The target was the FAD-binding FR-type domain of NADH-cytochrome b5 reductase 1 from Lodderomyces elongisporus.

Target sequence: DKFQKFPLISKTQVSHNSAIYRFGLPNPTDTLNLPIGQHISIGTIIDGKEVVRSYTPISLGDQQGHFDLLIKTYENGNISRHVAEKQVGDFVEIRGPKGFFTYT

Starting antibody Fv, numbered sequentially along each chain: VH: EVQLQESGAELMKPGASVKISCKATGYNLIGYALEWIKQRPGHSLEWIGEIRPKSGKTYYNEKVKGKVTFTADASSNTAYMQLSSLTSEDSAVYYCARSSLRKSYWGQGTTLTVSS VL: DIELTQSPATLSVTPGDSVSLSCRASQSIDEDLHWYQQKSHESPRLLIKYIEMSLSGIPSRFSGSGSGTDFTLSINSVETEDFGVYFCQQSNNKPYTFGGGTKLDIK

All structures and outcomes described here were predicted by a model, and none was measured in an experiment.

Trial 1 made the substitution light Glu52→Lys in CDR-L2, and the variant ranked far worse than the starting design. The glutamate had only grazed target Arg95, and with lysine the model could not place the antibody reliably. A positive charge beside that arginine may have been repelled.

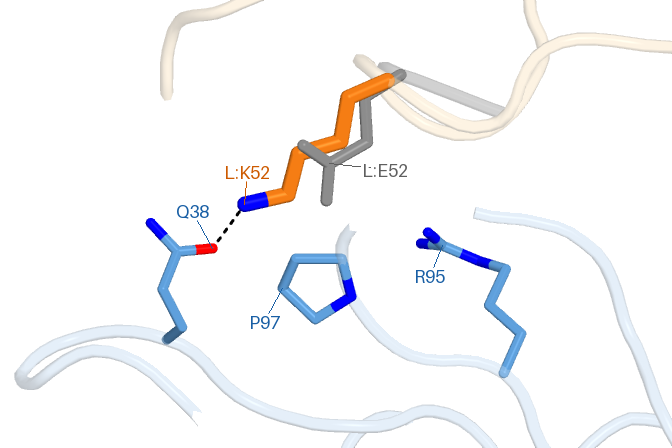
Light Glu52→Lys near target Gln38, Arg95 and Pro97, with the old side chain in gray, the new one in orange and target residues in blue. These views use one predicted model apiece and draw its polar contacts as dashes; the text counts only contacts that most of the models share.

Trial 2 combined heavy Ser55→Tyr in CDR-H2 with light Tyr50→Leu in CDR-L2. Predicted binding was greatly reduced. The serine had hydrogen-bonded to target Asp47, while the tyrosine had hydrogen-bonded to target Glu50 and rested against it and target Val52. No dependable complex emerged. Crowding at the serine's site or loss of the light-chain ring could each have been responsible.

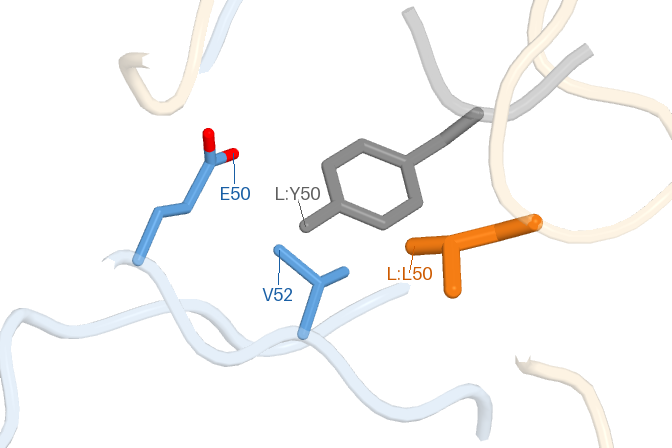
Light Tyr50→Leu beside target Glu50 and Val52.

Trial 3 introduced heavy Tyr32→Ile in CDR-H1, with light Tyr50→Val and light Ser54→Gly in CDR-L2, and was computed to be unfavorable. Heavy Tyr32 had leaned on target Ile45, and light Ser54 had brushed target Asp1 and Lys2. Exchanging aromatic rings for short branched side chains probably cost packing surface, although the variant's placement was too uncertain to show it.

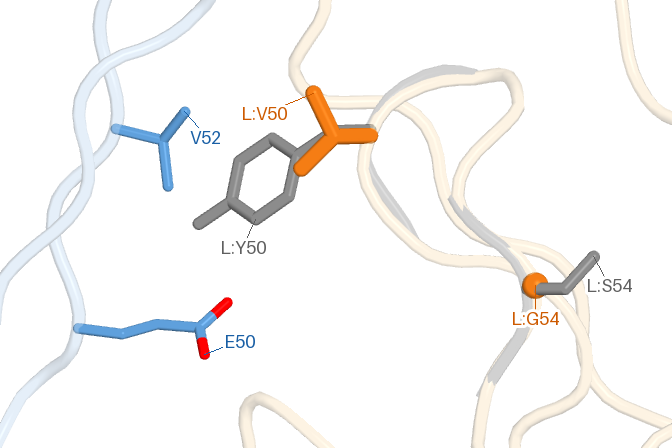
Light Tyr50→Val and Ser54→Gly with target Glu50 and Val52, the variant superimposed on the earlier design's pose.

Trial 4 tested heavy Tyr32→Leu alone, which ranked worse than the starting design. Leucine still lay against target Ile45, so no lost contact accounted for the result. The broad aromatic ring may simply have covered that hydrophobic side chain better.

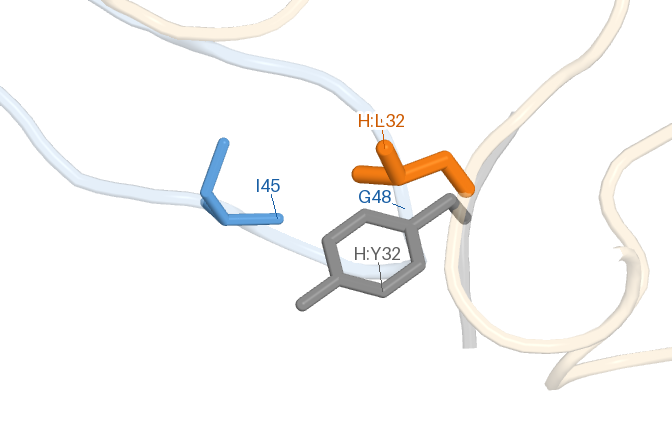
Heavy Tyr32→Leu next to target Ile45 and Gly48.

In trial 5, light Glu31→Met in CDR-L1 was predicted to be neutral and was not kept. Glutamate had sat against target Ser54, hydrogen-bonding to its side chain and backbone. Methionine instead settled against target Val52 and Arg53, and the new packing apparently about offset the lost polar contacts.

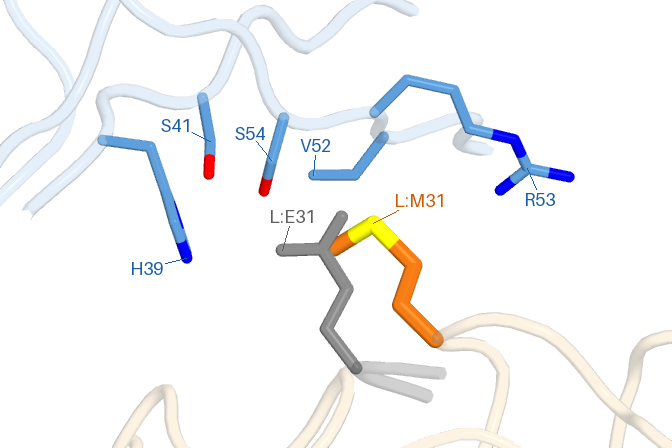
Light Glu31→Met among target His39, Ser41, Val52, Arg53 and Ser54.

Trial 6 made heavy Ser55→Arg, heavy Ser100→Tyr in CDR-H3 and light Ser56→Met in CDR-L2. By the model, this variant was far less likely to bind. Heavy Ser55 had bonded to target Asp47, whereas heavy Ser100 and light Ser56 had only skimmed target Glu50 and Lys2, respectively. The variant had no reliable binding geometry. Each substitution added bulk close to the target, so crowding was a plausible cause.

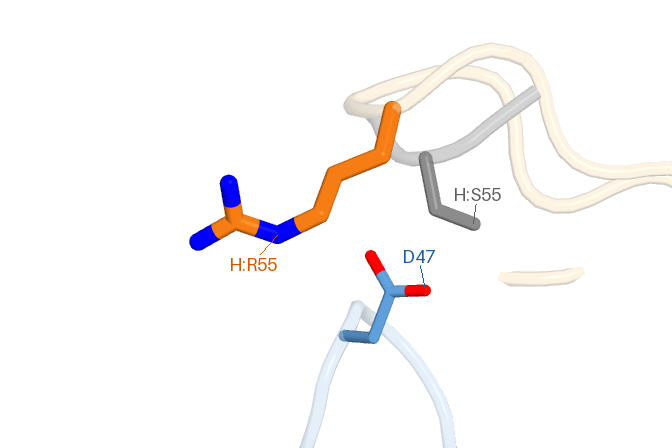
Heavy Ser55→Arg beside target Asp47.

Trial 7, heavy Arg52→Ser in CDR-H2, was predicted to be deleterious. The long arginine had lain across target Asp47 and Lys49, but serine scarcely reached the aspartate. Heavy Ala33 gained packing against target Gly48, while heavy Leu101 lost its contact with target Glu93 and light Tyr50 its hydrogen bond to target Glu50. Arginine's reach seemed to help seat the target loop against the antibody.

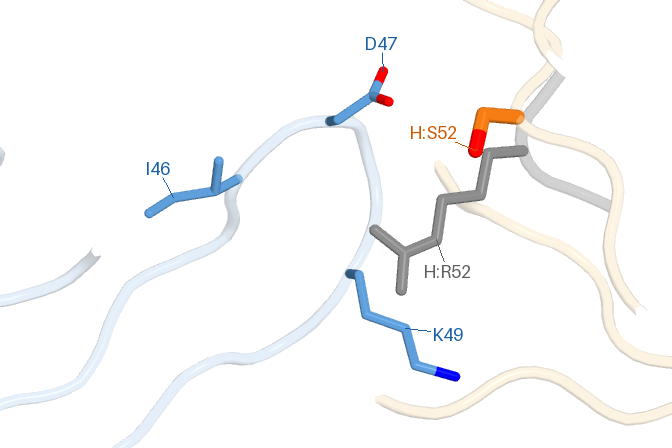
Heavy Arg52→Ser with target Ile46, Asp47 and Lys49.

Trial 8 paired heavy Glu50→Asp with heavy Lys57→Ser, both in CDR-H2, and ranked far worse. The glutamate had formed a salt bridge with target Lys49, and the lysine had been in marginal contact with target Asp47. The model found no convincing arrangement for the variant. The shorter acid may have fallen short of its partner, or removing the lysine may have weakened attraction to the aspartate.

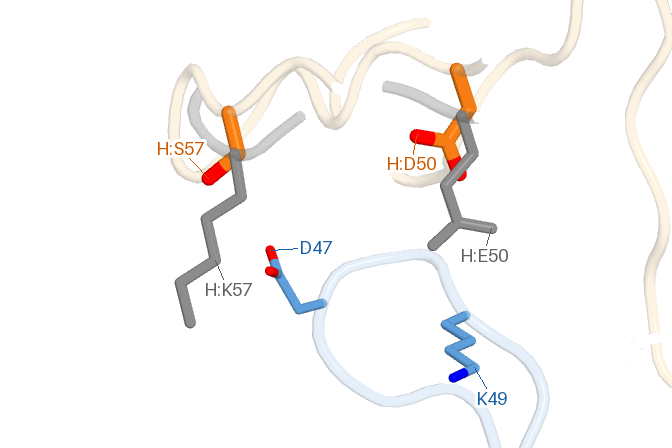
Heavy Glu50→Asp and Lys57→Ser near target Asp47 and Lys49.

Trial 9 comprised heavy Arg52→Lys, light Tyr50→His and light Ser54→Thr, a set computed to be highly unfavorable. No trustworthy complex was obtained, leaving the cause unresolved. Although the changes were fairly conservative, lysine lacked arginine's flat guanidinium group for covering target Asp47 and Lys49, and histidine offered target Glu50 and Val52 a smaller ring. Threonine added a branch near target Asp1 and Lys2.

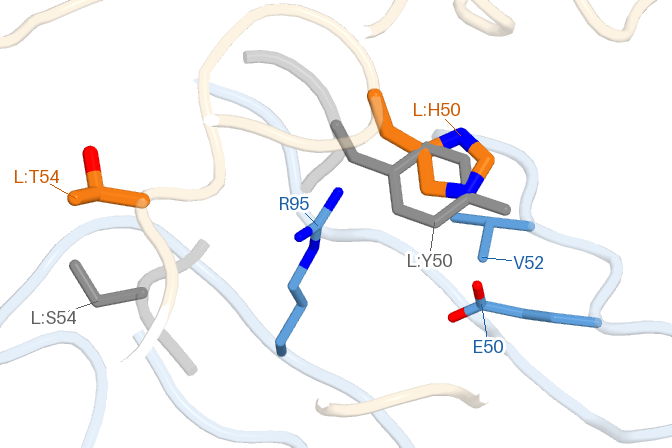
Light Tyr50→His and Ser54→Thr with target Glu50, Val52 and Arg95.

Trial 10 made heavy Ser100→Asp in CDR-H3. Predicted binding improved over the starting design, and the variant became the best design so far. Serine and aspartate alike made only glancing contact with target Glu50. The contacts did not explain the gain, which came despite placing one acid near another.

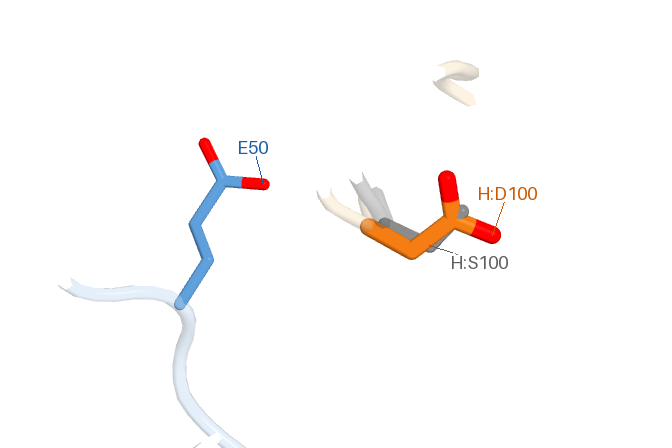
Heavy Ser100→Asp near target Glu50.

Trial 11 added heavy Ser99→Glu and heavy Arg102→Thr, both in CDR-H3, and ranked worse than the best design so far. The serine had grazed target Glu50, and the arginine had made a hydrogen bond to the backbone of target Phe3 and a salt bridge with target Glu93. Neither replacement held a lasting contact. Among other shifts, heavy Leu101 traded packing against target Glu93 for target Glu50, and light Glu52 gained a hydrogen bond to target His39. Either the lost arginine contacts or the added negative charge could have accounted for the decline.

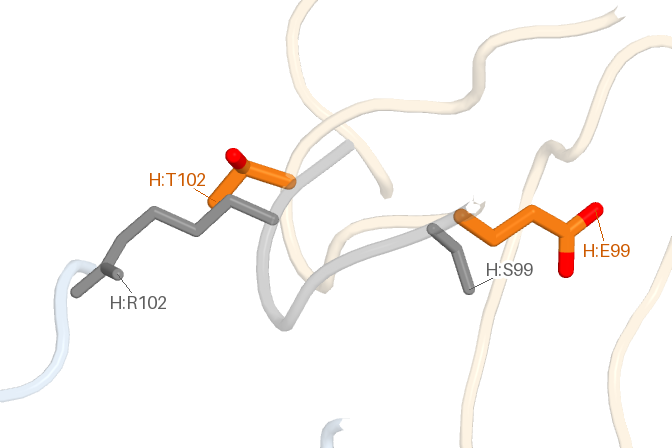
Heavy Arg102→Thr and Ser99→Glu, with the old binder superimposed on the new pose and no target residue near enough to draw.

Trial 12 tried heavy Arg52→Lys with heavy Leu101→Ile in CDR-H3. The pair was predicted to be strongly deleterious. Leucine had nestled among target Phe3, Gly43 and Glu93, with a backbone hydrogen bond to target Glu50, and the variant could not be positioned with confidence. Isoleucine's branch next to the backbone may have fitted poorly, but the lysine, also present in trial 9, was just as plausible a cause.

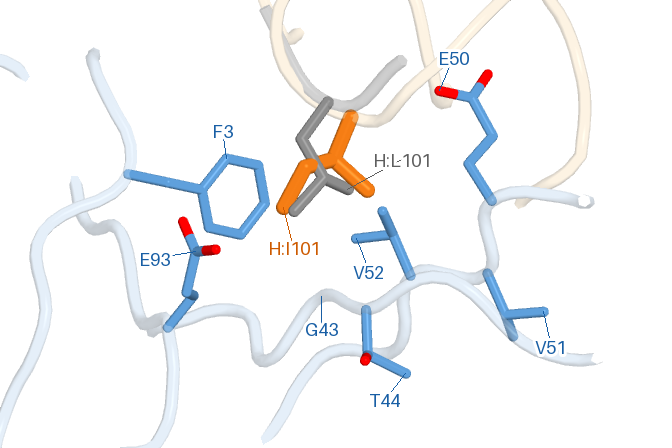
Heavy Leu101→Ile amid target residues including Phe3, Gly43, Glu50 and Glu93.

Trial 13 combined heavy Arg102→Asn with light Lys94→His in CDR-L3. The model judged the variant more likely to bind, and both substitutions were carried forward. Asparagine gave up the salt bridge with target Glu93, but kept the hydrogen bond to the backbone of target Phe3 and also packed against that residue. Together with the threonine of trial 11, this suggested that engaging target Phe3 mattered more than the charge pair. Light position 94 had no persistent target contact before or after, though its contribution could not be separated.

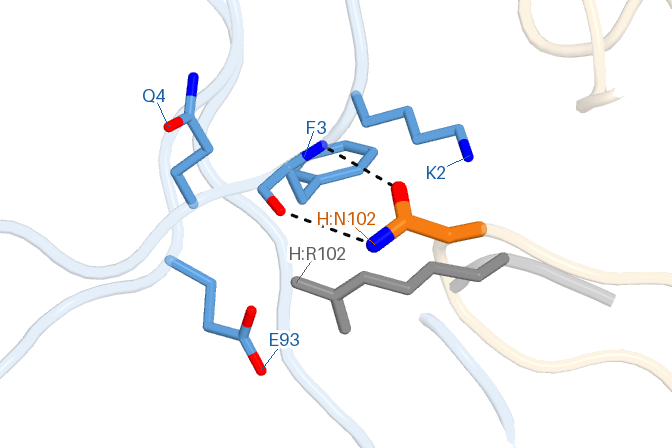
Heavy Arg102→Asn with target Lys2, Phe3, Gln4 and Glu93.

Trial 14 introduced heavy Gly31→Asp in CDR-H1, heavy Thr58→Leu in CDR-H2 and heavy Lys103→His in CDR-H3. The combination was computed to be favorable and became the best design so far. Heavy position 31 only brushed target Gly48 in either form, and the other two made no stable contact with the target. The interface therefore offered no explanation, and no single substitution could be credited.

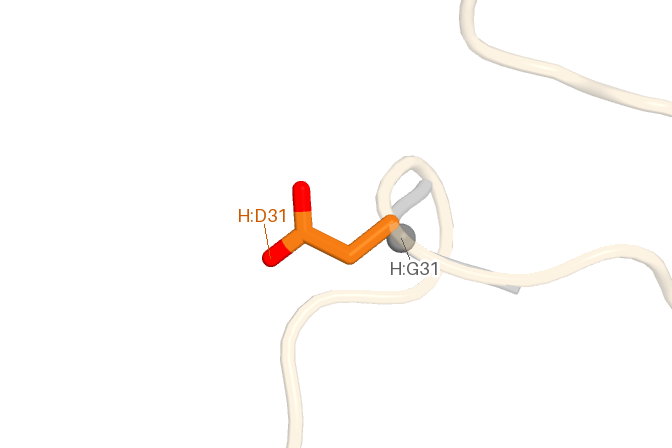
Heavy Gly31→Asp, with no target residue close enough to be shown.

Trial 15 made heavy Asp100→Glu, light Asp32→Leu in CDR-L1 and light Tyr50→Glu, and predicted binding was sharply reduced. Heavy position 100 stayed at the fringe of target Ile45 and Glu50, and light position 32 lost a faint contact with target Arg53. At light position 50, glutamate kept the packing against target Val52 and gained a salt bridge and backbone hydrogen bond with target Arg95. However, it gave up tyrosine's contacts with target Phe3 and Glu50 and brought a negative charge close to the latter, which also lost its hydrogen bond from heavy Ser99. Repulsion and the missing ring probably outweighed the new bonds.

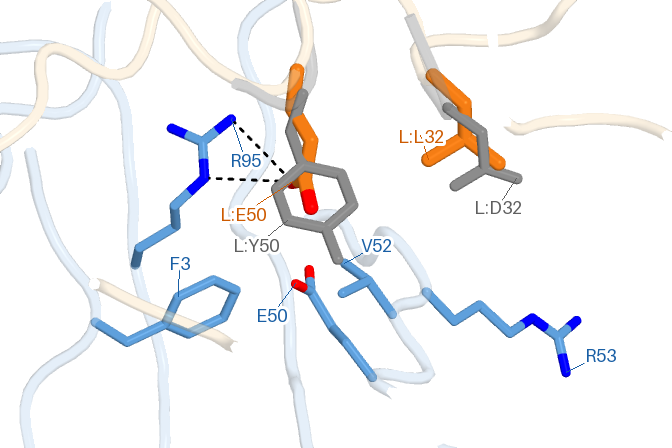
Light Tyr50→Glu and Asp32→Leu with target Phe3, Glu50, Val52, Arg53 and Arg95.

In trial 16, light Tyr50→Trp alone ranked better and was retained. Tryptophan lay against target Phe3, Glu50 and Val52 as tyrosine had, but without the hydrogen bond to the glutamate. Target Lys49 gained a hydrogen bond from heavy Ser99 and lost its salt bridge with heavy Glu50, while light Glu31 stopped packing against target Arg53. A broad aromatic face thus seemed more valuable than the hydroxyl. That reading fitted the leucine, valine, histidine and glutamate variants, although each had carried other substitutions.

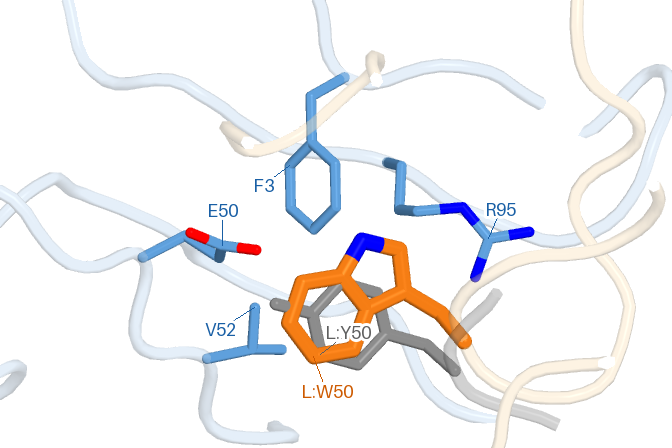
Light Tyr50→Trp with target Phe3, Glu50, Val52 and Arg95.

Trial 17 combined heavy Glu35→Asp in CDR-H1, heavy Ser55→Arg and heavy Ser99→Glu. By the model, it was less likely to bind than the best design so far. Aspartate preserved the salt bridge with target Lys49, and arginine rested on target Asp47 without serine's hydrogen bond. The new heavy Glu99 lost the hydrogen bonds to target Lys49 and Glu50 and put a like charge beside the latter. These costs apparently exceeded the benefit of a restored salt bridge from heavy Glu50 to target Lys49 and new packing of heavy Leu101 against target Thr44.

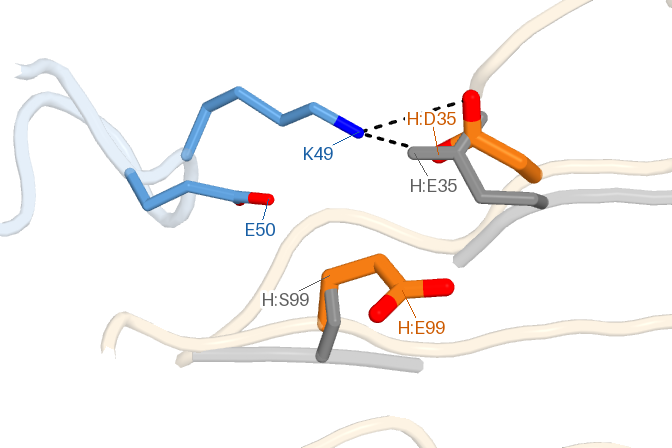
Heavy Ser99→Glu and Glu35→Asp near target Lys49 and Glu50.

The best design overall came from trial 16. It carried heavy Gly31→Asp, Thr58→Leu, Ser100→Asp, Arg102→Asn and Lys103→His, with light Tyr50→Trp and Lys94→His. It ranked far better than the starting design, and its interface was predicted with confidence.

Final sequence: VH: EVQLQESGAELMKPGASVKISCKATGYNLIDYALEWIKQRPGHSLEWIGEIRPKSGKLYYNEKVKGKVTFTADASSNTAYMQLSSLTSEDSAVYYCARSDLNHSYWGQGTTLTVSS VL: DIELTQSPATLSVTPGDSVSLSCRASQSIDEDLHWYQQKSHESPRLLIKWIEMSLSGIPSRFSGSGSGTDFTLSINSVETEDFGVYFCQQSNNHPYTFGGGTKLDIK

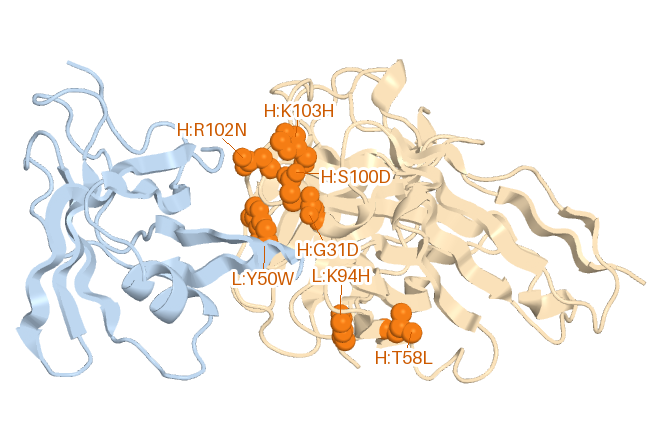
The whole final complex, with the target in pale blue, the binder in pale orange and side chains that differ from the start as orange spheres.

The predictions favored a binder that surrounded the target stretch from Asp47 to Val52. Target Asp47 took a hydrogen bond from the small heavy Ser55 and packing from the long heavy Arg52, and target Gly48 paired with the backbone of heavy Ala33. Target Lys49 met an acid at heavy position 35 and the ring of light Tyr96, target Glu50 paired with light Lys49, and heavy Ser99 hydrogen-bonded to both target residues. Around target Phe3, the model preferred a large aromatic at light position 50, leucine at heavy 101 and a side chain at heavy 102 able to bond to the target backbone. Target Arg95 was served by the acidic light Glu52 and by packing from light Met53, while light position 31 accepted either glutamate or methionine.

The predictions disfavored lysine at light 52, serine at heavy 52 and leucine in place of the ring at heavy 32. With less certainty, because these came only in combination, they also argued against smaller or acidic residues at light 50, bulk at heavy 55 and glutamate at heavy 99 beside target Glu50.